# Fitting a nanobody to a forkhead-associated domain

A glutamate sits on a strand near the end of the forkhead-associated domain protein from *Aquihabitans daechungensis*, a charged residue among oily neighbors. Our starting binder, a nanobody, reaches it with all three of its binding loops: CDR1, CDR2 and CDR3.

The target sequence: MEVAVAAVIGRSPDCDVSLGDTYLSSRHARVALDEGELTLEDLGSTNGTYVNEQMITGRVHLERGDVVQVGGVLFEVVR

The starting nanobody: DVQLVESGGGLVQPGGSLRLSCAASGRTISSYPMGWFRQAPGKAREFVVAIFSRGRTKDAVSLEGRFTISRDNAKNTVYLQINSLRPEDTAVYYCASPEGFRLVPISDEESYDYWGQGTLVTVSS

Modelled complex:
Amino acid sequence: MEVAVAAVIGRSPDCDVSLGDTYLSSRHARVALDEGELTLEDLGSTNGTYVNEQMITGRVHLERGDVVQVGGVLFEVVR
Amino acid sequence: DVQLVESGGGLVQPGGSLRLSCAASGRTISSYPMGWFRQAPGKAREFVVAIFSRGRTKDAVSLEGRFTISRDNAKNTVYLQINSLRPEDTAVYYCASPEGFRLVPISDEESYDYWGQGTLVTVSS
């Protein structure tokens, strides 16, 4: 997934990234590109959102090489 | 230009083991995720295992841990160790790496832009 402005990740087909994973909430997390910086926030998910195996609270900055877990799905930030 | 070259395939007996190699040029493998996929005759290509740039790994649950990825950063080479080989493991095995700036699920083949030519593993029946 290439992020131009923002993308919502979730199980709902209305999400920008719609995945069928059992552990995803309908609208689980949001990734955004703000002034050249990639950020991630959890949208009140049931199972949480993790960066490098630590649950995030609030909005966090992502760096190249970070591993993001949204439900049961793992992503890498590739710059 | 990024090039990936697989090697180490061949004919093996059921229950055996094999190590495949993927030599990379044109990029430093420790700076990108690397994945292994395979394609059996008449089947779609499927995810086997991947290594994240910082060393975490993710394998396909259906393969029950028989496939292990590793790398040697000094040789810029990724390995696939295949244990307890079964006839259904017969396939062409490919290594792959993504390009550019992405946030992508590591197990999807669409996440990967550079692919090797593949190396054939045949497990006798």
């Amino acid at each position: 997934m290439e992020v131009a402005v923002a993308a919502v990740i979730g199980r709902s087909p209305d999400c920008d990234v719609s995945l069928g994973d059992t552990y995803l909430s309908s609208r689980h997390a949001r990734v955004a590109l703000d002034e050249g910086e990639l950020t991630l926030e959890d949208l009140g998910s049931t199972n949480g959102t993790y960066v490098n195996e630590q649950m995030i609270t609030g909005r966090v900055h992502l760096e190249r090489g970070d591993v993001v877990q949204v439900g049961g799905v793992l992503f890498e930030v590739v710059r | 230009d990024v090039q990936l070259v697989e090697s180490g395939g061949g004919l093996v007996q059921p229950g055996g083991s094999l190590r495949l190699s993927c030599a990379a040029s044109g990029r430093t493998i420790s700076s990108y995720p690397m994945g292994w996929f395979r394609q059996a005759p008449g089947k779609a290509r499927e995810f086997v295992v991947a290594i994240f740039s910082r060393g975490r790994t993710k394998d396909a649950v259906s393969l029950e841990g028989r496939f292990t990825i590793s790398r040697d950063n000094a040789k810029n080479t990724v390995y696939l160790q295949i244990n307890s080989l079964r006839p259904e493991d017969t396939a062409v095995y490919y290594c792959a790496s993504p390009e550019g700036f992405r946030l992508v699920p590591i197990s999807d083949e669409e996440s990967y832009d550079y692919w090797g030519q593949g190396t054939l593993v045949t497990v006798s029946s």

That glutamate is the target's Glu76, with residues numbered sequentially along each chain. Every structure and outcome here is a computed prediction, and none has been checked at the bench. Each variant is made from, and compared with, the working design, meaning the best so far.

## 1. Arg54 to His

The binder's Arg54, in CDR2, forms a salt bridge with the target's Asp66, hydrogen-bonds to the backbone of Arg64 and rests against Gly65. Would histidine be predicted to help or hurt the interaction?

Hurt, and the variant has no reliable modelled position on the target. Histidine is shorter and mostly uncharged, so it probably cannot replace the salt bridge.

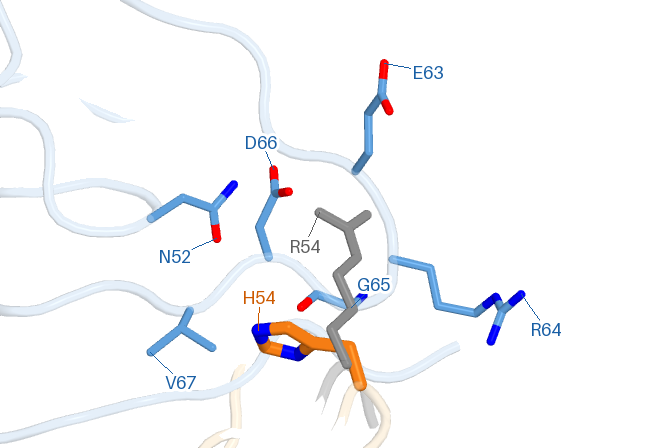
Arg54 to His near the target's Arg64, Gly65 and Asp66, with the old side chain gray, the new one orange and target residues blue. Here and below, any dashes link polar atoms that lie close in one sampled model; the discussion ignores those that don't recur across predictions.

## 2. Phe101 to Leu

In CDR3, the binder's Phe101 leans on the target's Arg79. Does a leucine variant retain less predicted affinity than the working design?

No, it retains about the same, and Phe101 stays. Leucine makes the same contact, suggesting that the aromatic ring is dispensable. Elsewhere, the binder's Arg54 gains a hydrogen bond to the target's Gly65 backbone.

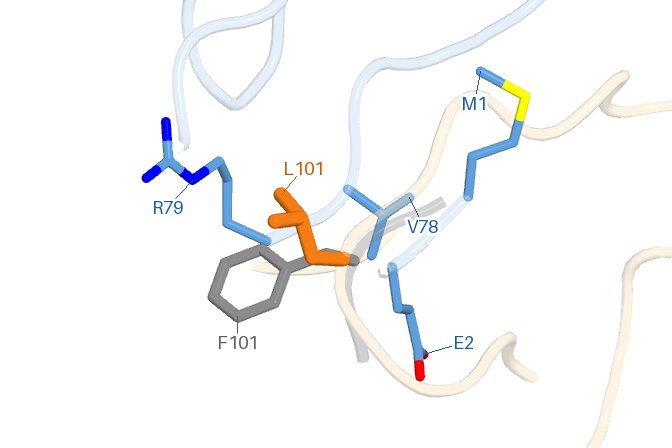
Phe101 to Leu beside the target's Val78 and Arg79.

## 3. Tyr32 to Glu

The binder's Tyr32, in CDR1, lies against the target's Val78. True or false: changing it to glutamate would favor binding in the model.

False; it would disfavor binding, and the placement becomes uncertain. A charged carboxylate is probably a poor partner for valine's hydrocarbon side chain.

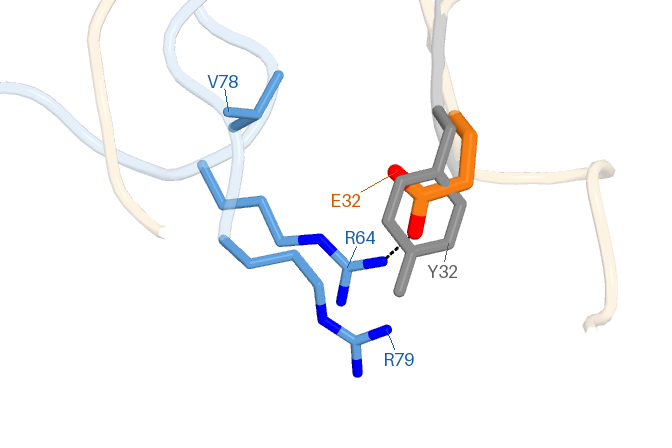
Tyr32 to Glu near the target's Arg64, Val78 and Arg79.

## 4. Leu103 to Lys

The binder's Leu103 nestles among the target's Met1, Val31, Val68, Phe75 and Val77, and shares a backbone hydrogen bond with Met1. Should we expect lysine to help or hurt?

Hurt, badly. No convincing complex emerges. This pocket is hydrophobic, and burying a charge there likely costs favorable interactions with water while offering little in return.

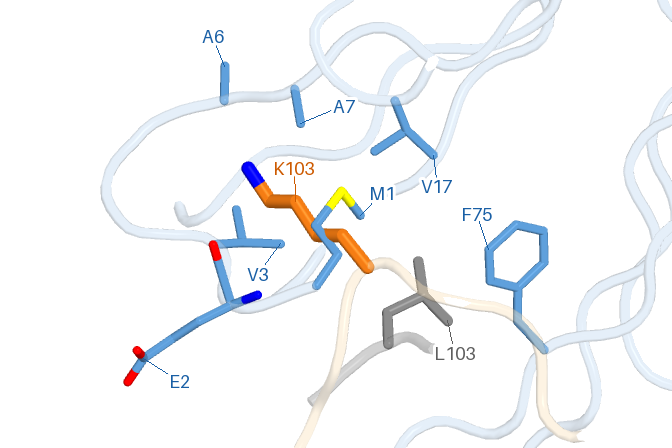
Leu103 to Lys, laid onto the earlier design's pose, with the target's Met1, Val3 and Phe75.

## 5. Ser53 to Ala

The binder's Ser53, in CDR2, hydrogen-bonds to the target's Glu76 through both backbone and side chain. Is an alanine variant predicted to retain less affinity?

Yes, it retains less, and its docking is doubtful. Alanine is essentially serine without the hydroxyl, which points to that group's bond with Glu76 as important.

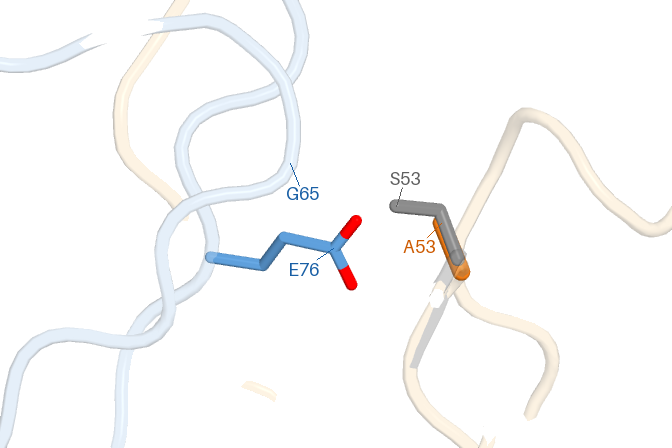
Ser53 to Ala beside the target's Gly65 and Glu76.

## 6. Leu103 to Arg

Back to the binder's Leu103, surrounded by the target's valines, Met1 and Phe75. True or false: arginine here would favor predicted binding.

False; it would strongly disfavor it, with no trustworthy pose to inspect. As with lysine, the likely problem is a positive charge in an oily pocket.

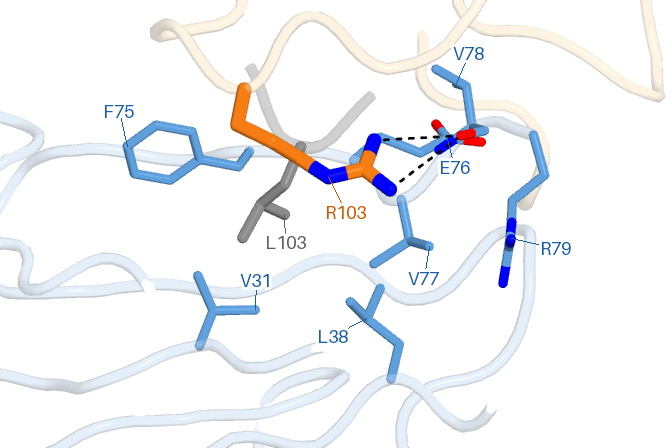
Leu103 to Arg with the target's Val31, Leu38, Phe75 and Val77.

## 7. Leu103 to Met

Would replacing the binder's Leu103 with methionine, in that same hydrophobic pocket, help or hurt the modelled interaction?

Help, and this variant becomes the working design. Met103 keeps the contacts with the target's Val31, Val68, Phe75 and Val77, though those with Met1 drop out of this model. The binder's Arg54 adds a hydrogen bond to the target's Gly65 backbone. The contacts don't explain the gain, but a flexible, unbranched, nonpolar chain may fit the pocket more comfortably.

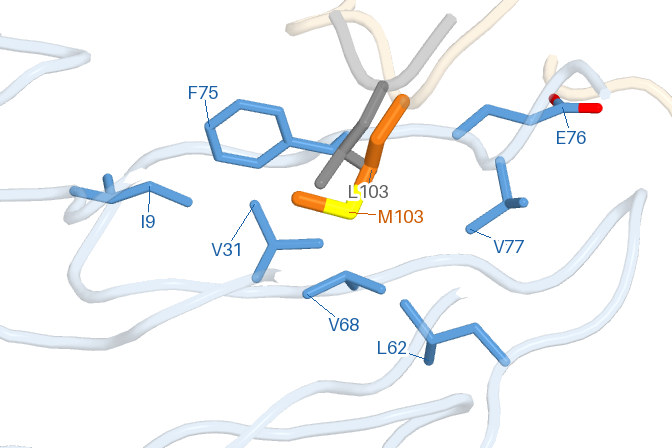
Leu103 to Met among the target's Val31, Val68, Phe75 and Val77.

## 8. Phe101 to Gly

The binder's Phe101 still rests on the target's Arg79. Does a glycine variant, with no side chain there, retain less predicted affinity?

No, it holds more, and Gly101 joins Met103 in the working design. Its backbone hydrogen-bonds to the target's Glu2, while the binder's Arg102 gains a backbone bond with the target's Met1 and contact with Leu38. Since leucine changed little, the benefit may come from glycine's small size and flexibility letting the loop settle closer.

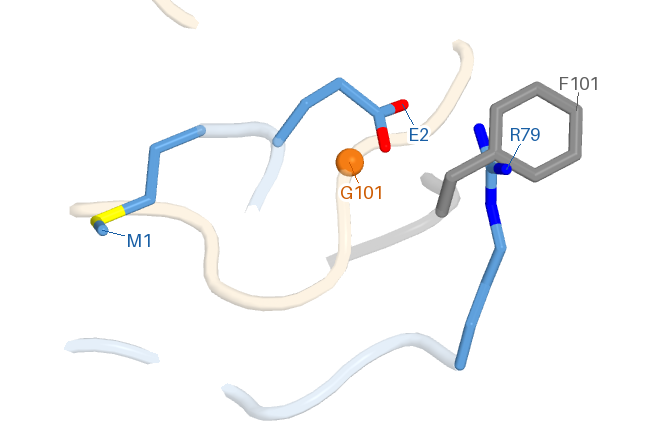
Phe101 to Gly near the target's Met1, Glu2 and Arg79.

## 9. Val104 to Phe

The binder's Val104 pairs its backbone with the target's Glu76 and touches Val78. True or false: phenylalanine would be expected to favor binding.

False; it would disfavor binding. The Glu76 bond survives, but the Val78 contact goes. The binder's Arg102 and Met103 also lose the backbone bonds that both make to the target's Met1 in the working design. The larger ring probably nudges the loop out of place.

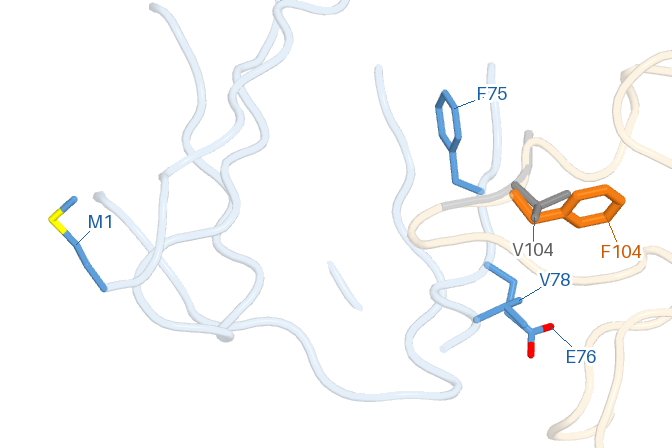
Val104 to Phe with the target's Met1, Glu76 and Val78.

## 10. Ser53 to Tyr

The binder's Ser53 offers its hydroxyl to the target's Glu76. Would tyrosine, which carries a hydroxyl on a large ring, help or hurt predicted binding?

Hurt, by a wide margin. Tyr53 touches the target's Arg64, Gly65 and Glu76, but only its backbone still hydrogen-bonds to Glu76. The binder's Pro33 loses contact with Glu76, and Arg54 loses its Gly65 bond and Asp66 salt bridge. The ring seems to crowd out its neighbors.

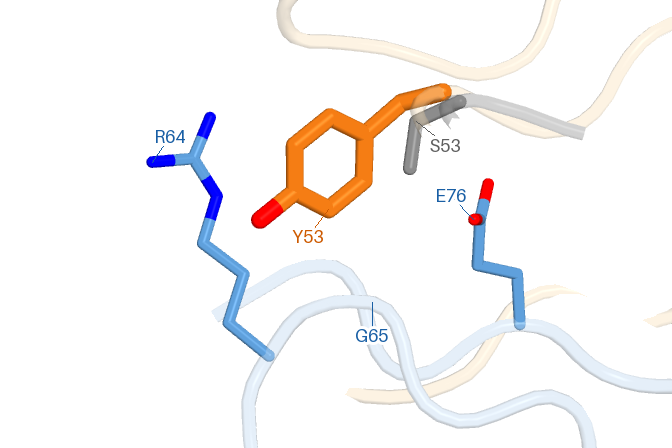
Ser53 to Tyr against the target's Arg64, Gly65 and Glu76.

## 11. Ser53 to Leu

If the binder's Ser53, still bonded to the target's Glu76, becomes leucine, does the variant retain less computed affinity?

Yes, it retains less. Leu53 meets the target's Gly65 and Glu76 and keeps the backbone bond, but its side chain cannot hydrogen-bond. The binder's Pro33 slips off Glu76, while Arg54 and Arg102 lose their bonds to Gly65 and Met1, respectively. Together with alanine and tyrosine, this suggests the spot needs both small size and a hydroxyl.

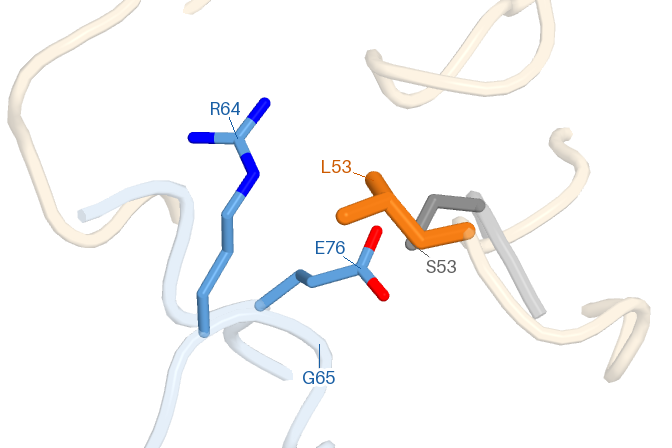
Ser53 to Leu beside the target's Arg64, Gly65 and Glu76.

## 12. Met103 to Tyr

The binder's Met103 fills the pocket lined by the target's Met1, Val31, Val68, Phe75 and Val77. True or false: tyrosine would favor binding in the model.

False; it would sharply disfavor it. Tyr103 reaches only Val31 and Phe75, and the backbone bond with Met1 is gone. A rigid ring with a polar tip apparently cannot settle where leucine and methionine do.

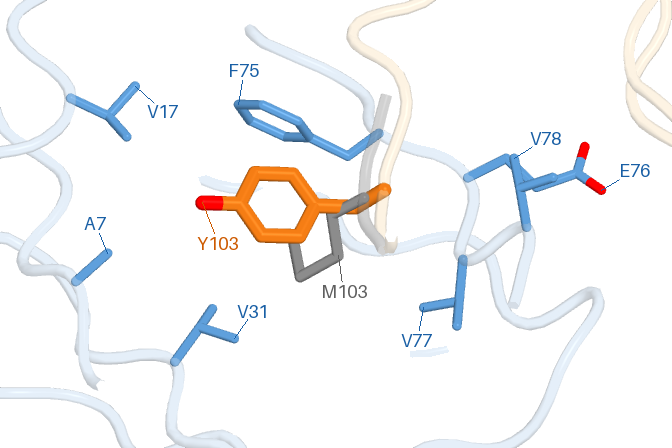
Met103 to Tyr with the target's Val31, Phe75 and Val77.

## 13. Pro33 to Glu

The binder's Pro33, in CDR1, sits against the target's Glu76 and Val78. Is glutamate predicted to help or hurt?

Hurt, severely, leaving no dependable binding arrangement. The mutation puts a negative charge beside Glu76, where repulsion is likely, and gives up a rigid ring that may shape the loop.

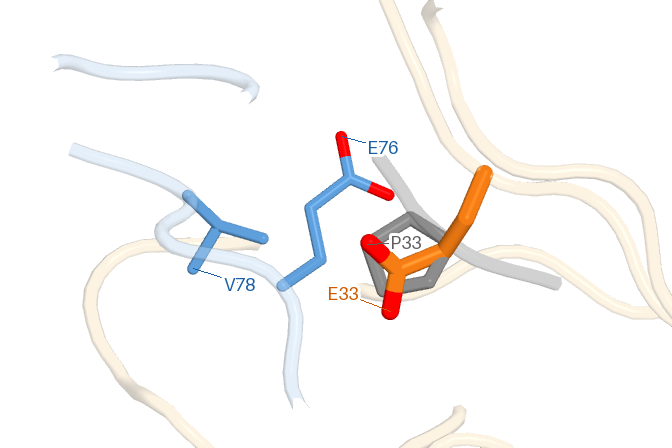
Pro33 to Glu near the target's Glu76 and Val78.

## 14. Pro33 to Asp

Aspartate is a shorter acid. With it replacing the binder's Pro33 against the target's Glu76 and Val78, does the variant retain less predicted affinity?

Yes, far less, and again the pose is unreliable. Shortening the side chain offers no rescue, consistent with the charge, the loss of proline or both being responsible.

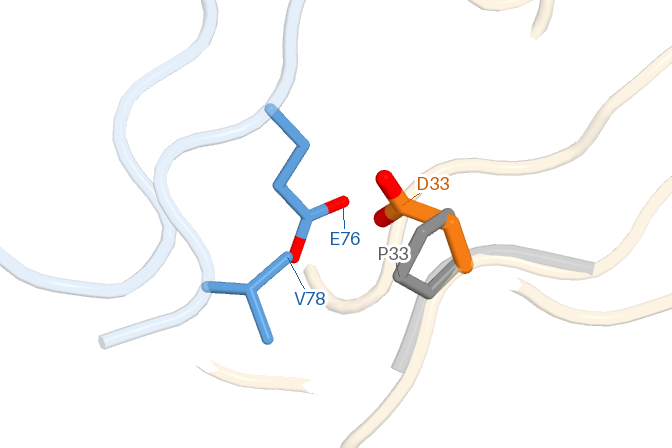
Pro33 to Asp, laid onto the earlier design's pose, near the target's Glu76 and Val78.

## 15. Pro105 to Asn

In CDR3, the binder's Pro105 touches the target's Phe75. True or false: asparagine would be expected to favor binding.

True, and strongly, so Asn105 enters the working design. It still touches Phe75, while the binder's Tyr32 loses contact with the target's Val78. These contacts don't account for the gain. Possibly, removing proline's constraint helps the flanking residues pair their backbones with the target's strand.

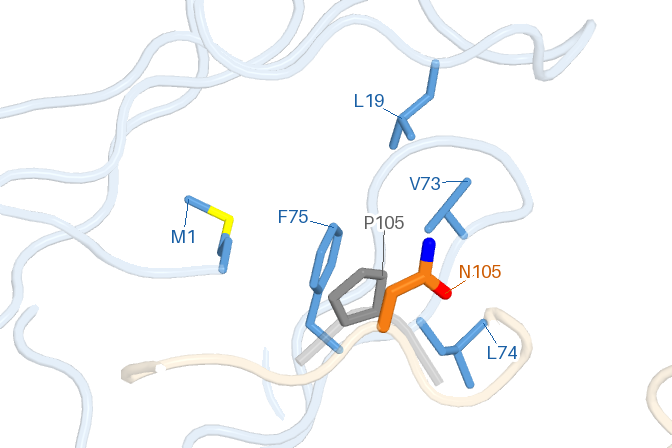
Pro105 to Asn beside the target's Val73, Leu74 and Phe75.

## 16. Gly100 to Met

The binder's Gly100 only grazes the target's Val78. Would methionine help or hurt the predicted interaction?

Neither, really, so Gly100 stays. Met100 merely brushes the target's Val78 and Arg79. The binder's Tyr32 regains Val78, Gly101 pairs with that residue's backbone, and Arg102 forms a salt bridge with the target's Glu2. Meanwhile, the binder's Ser31 loses its bond to the target's Arg64, and Arg102 lets go of Met1 and Leu33. The changes seem to cancel.

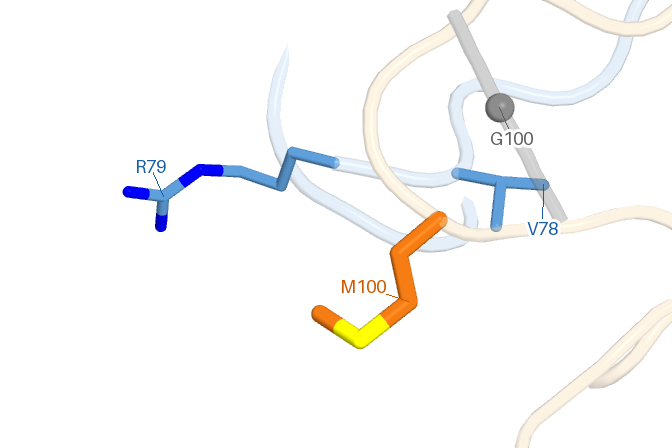
Gly100 to Met near the target's Val78 and Arg79, with the old binder laid onto the new pose.

## 17. Ser31 to Gly

The backbone of the binder's Ser31 hydrogen-bonds to the target's Arg64. Does a glycine variant retain less modelled affinity?

No, it retains about the same, and Ser31 stays. Gly31 has only a glancing contact with Arg64. The binder's Tyr32 returns to the target's Val78 and Gly101 gains backbone bonds with Val78 and Arg79, while Arg102 loses its hold on the target's Met1, Leu33 and Leu38. This edge of the interface appears able to trade contacts at little cost.

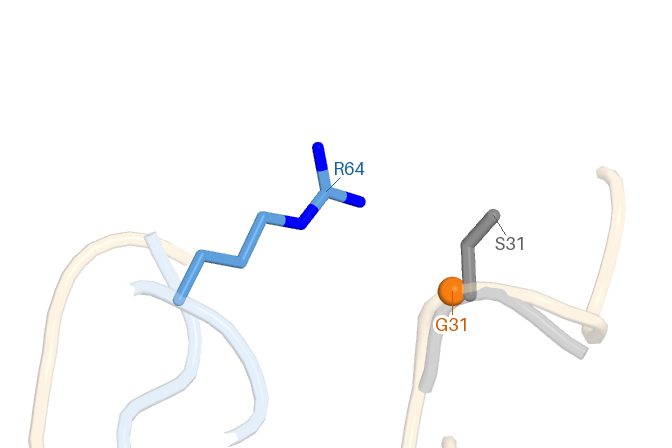
Ser31 to Gly beside the target's Arg64.

## What this target wants

The best design overall is the variant from step 15, carrying Leu103 to Met, Phe101 to Gly and Pro105 to Asn. Its interface is modelled with confidence, and it is predicted to bind far better than the starting nanobody.

Its sequence: DVQLVESGGGLVQPGGSLRLSCAASGRTISSYPMGWFRQAPGKAREFVVAIFSRGRTKDAVSLEGRFTISRDNAKNTVYLQINSLRPEDTAVYYCASPEGGRMVNISDEESYDYWGQGTLVTVSS

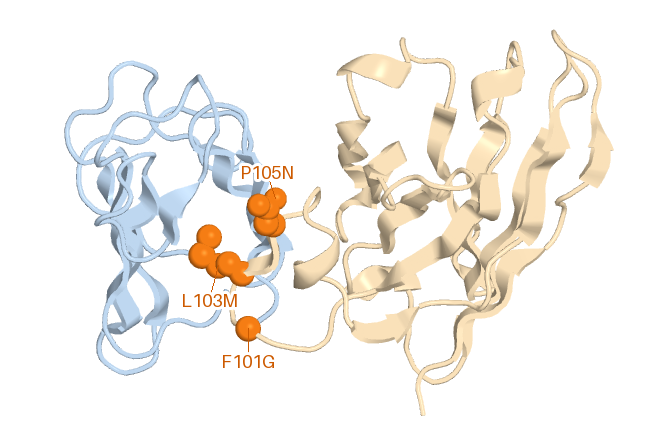
The final complex, with the target pale blue, the binder pale orange and the side chains that differ from the start as orange spheres.

The predictions favor a CDR3 that lies along the target's strand, with the binder's Arg102, Val104 and Ile106 pairing their backbones with the target's Val78, Glu76 and Leu74. Binder position 103 anchors it in the hydrophobic pocket and wants a flexible, nonpolar side chain, with methionine ahead of leucine. Around that anchor, the models prefer glycine at 101, a compact valine at 104 and asparagine over proline at 105.

In the other loops, they favor the binder's Pro33 against the target's Glu76 and Val78, the small hydroxyl-bearing Ser53 bonded to Glu76, and the long, positive Arg54 reaching Asp66. The binder's Phe52 also covers the target's Val67 and Leu74, though no variant probes it. Binder positions 31 and 100 tolerate the swaps tried.

The predictions argue against positive charge or tyrosine at binder position 103, acids at 32 or 33, and a bulky ring at 104. They also disfavor shortening Arg54 to histidine, and either enlarging Ser53 or stripping away its hydroxyl.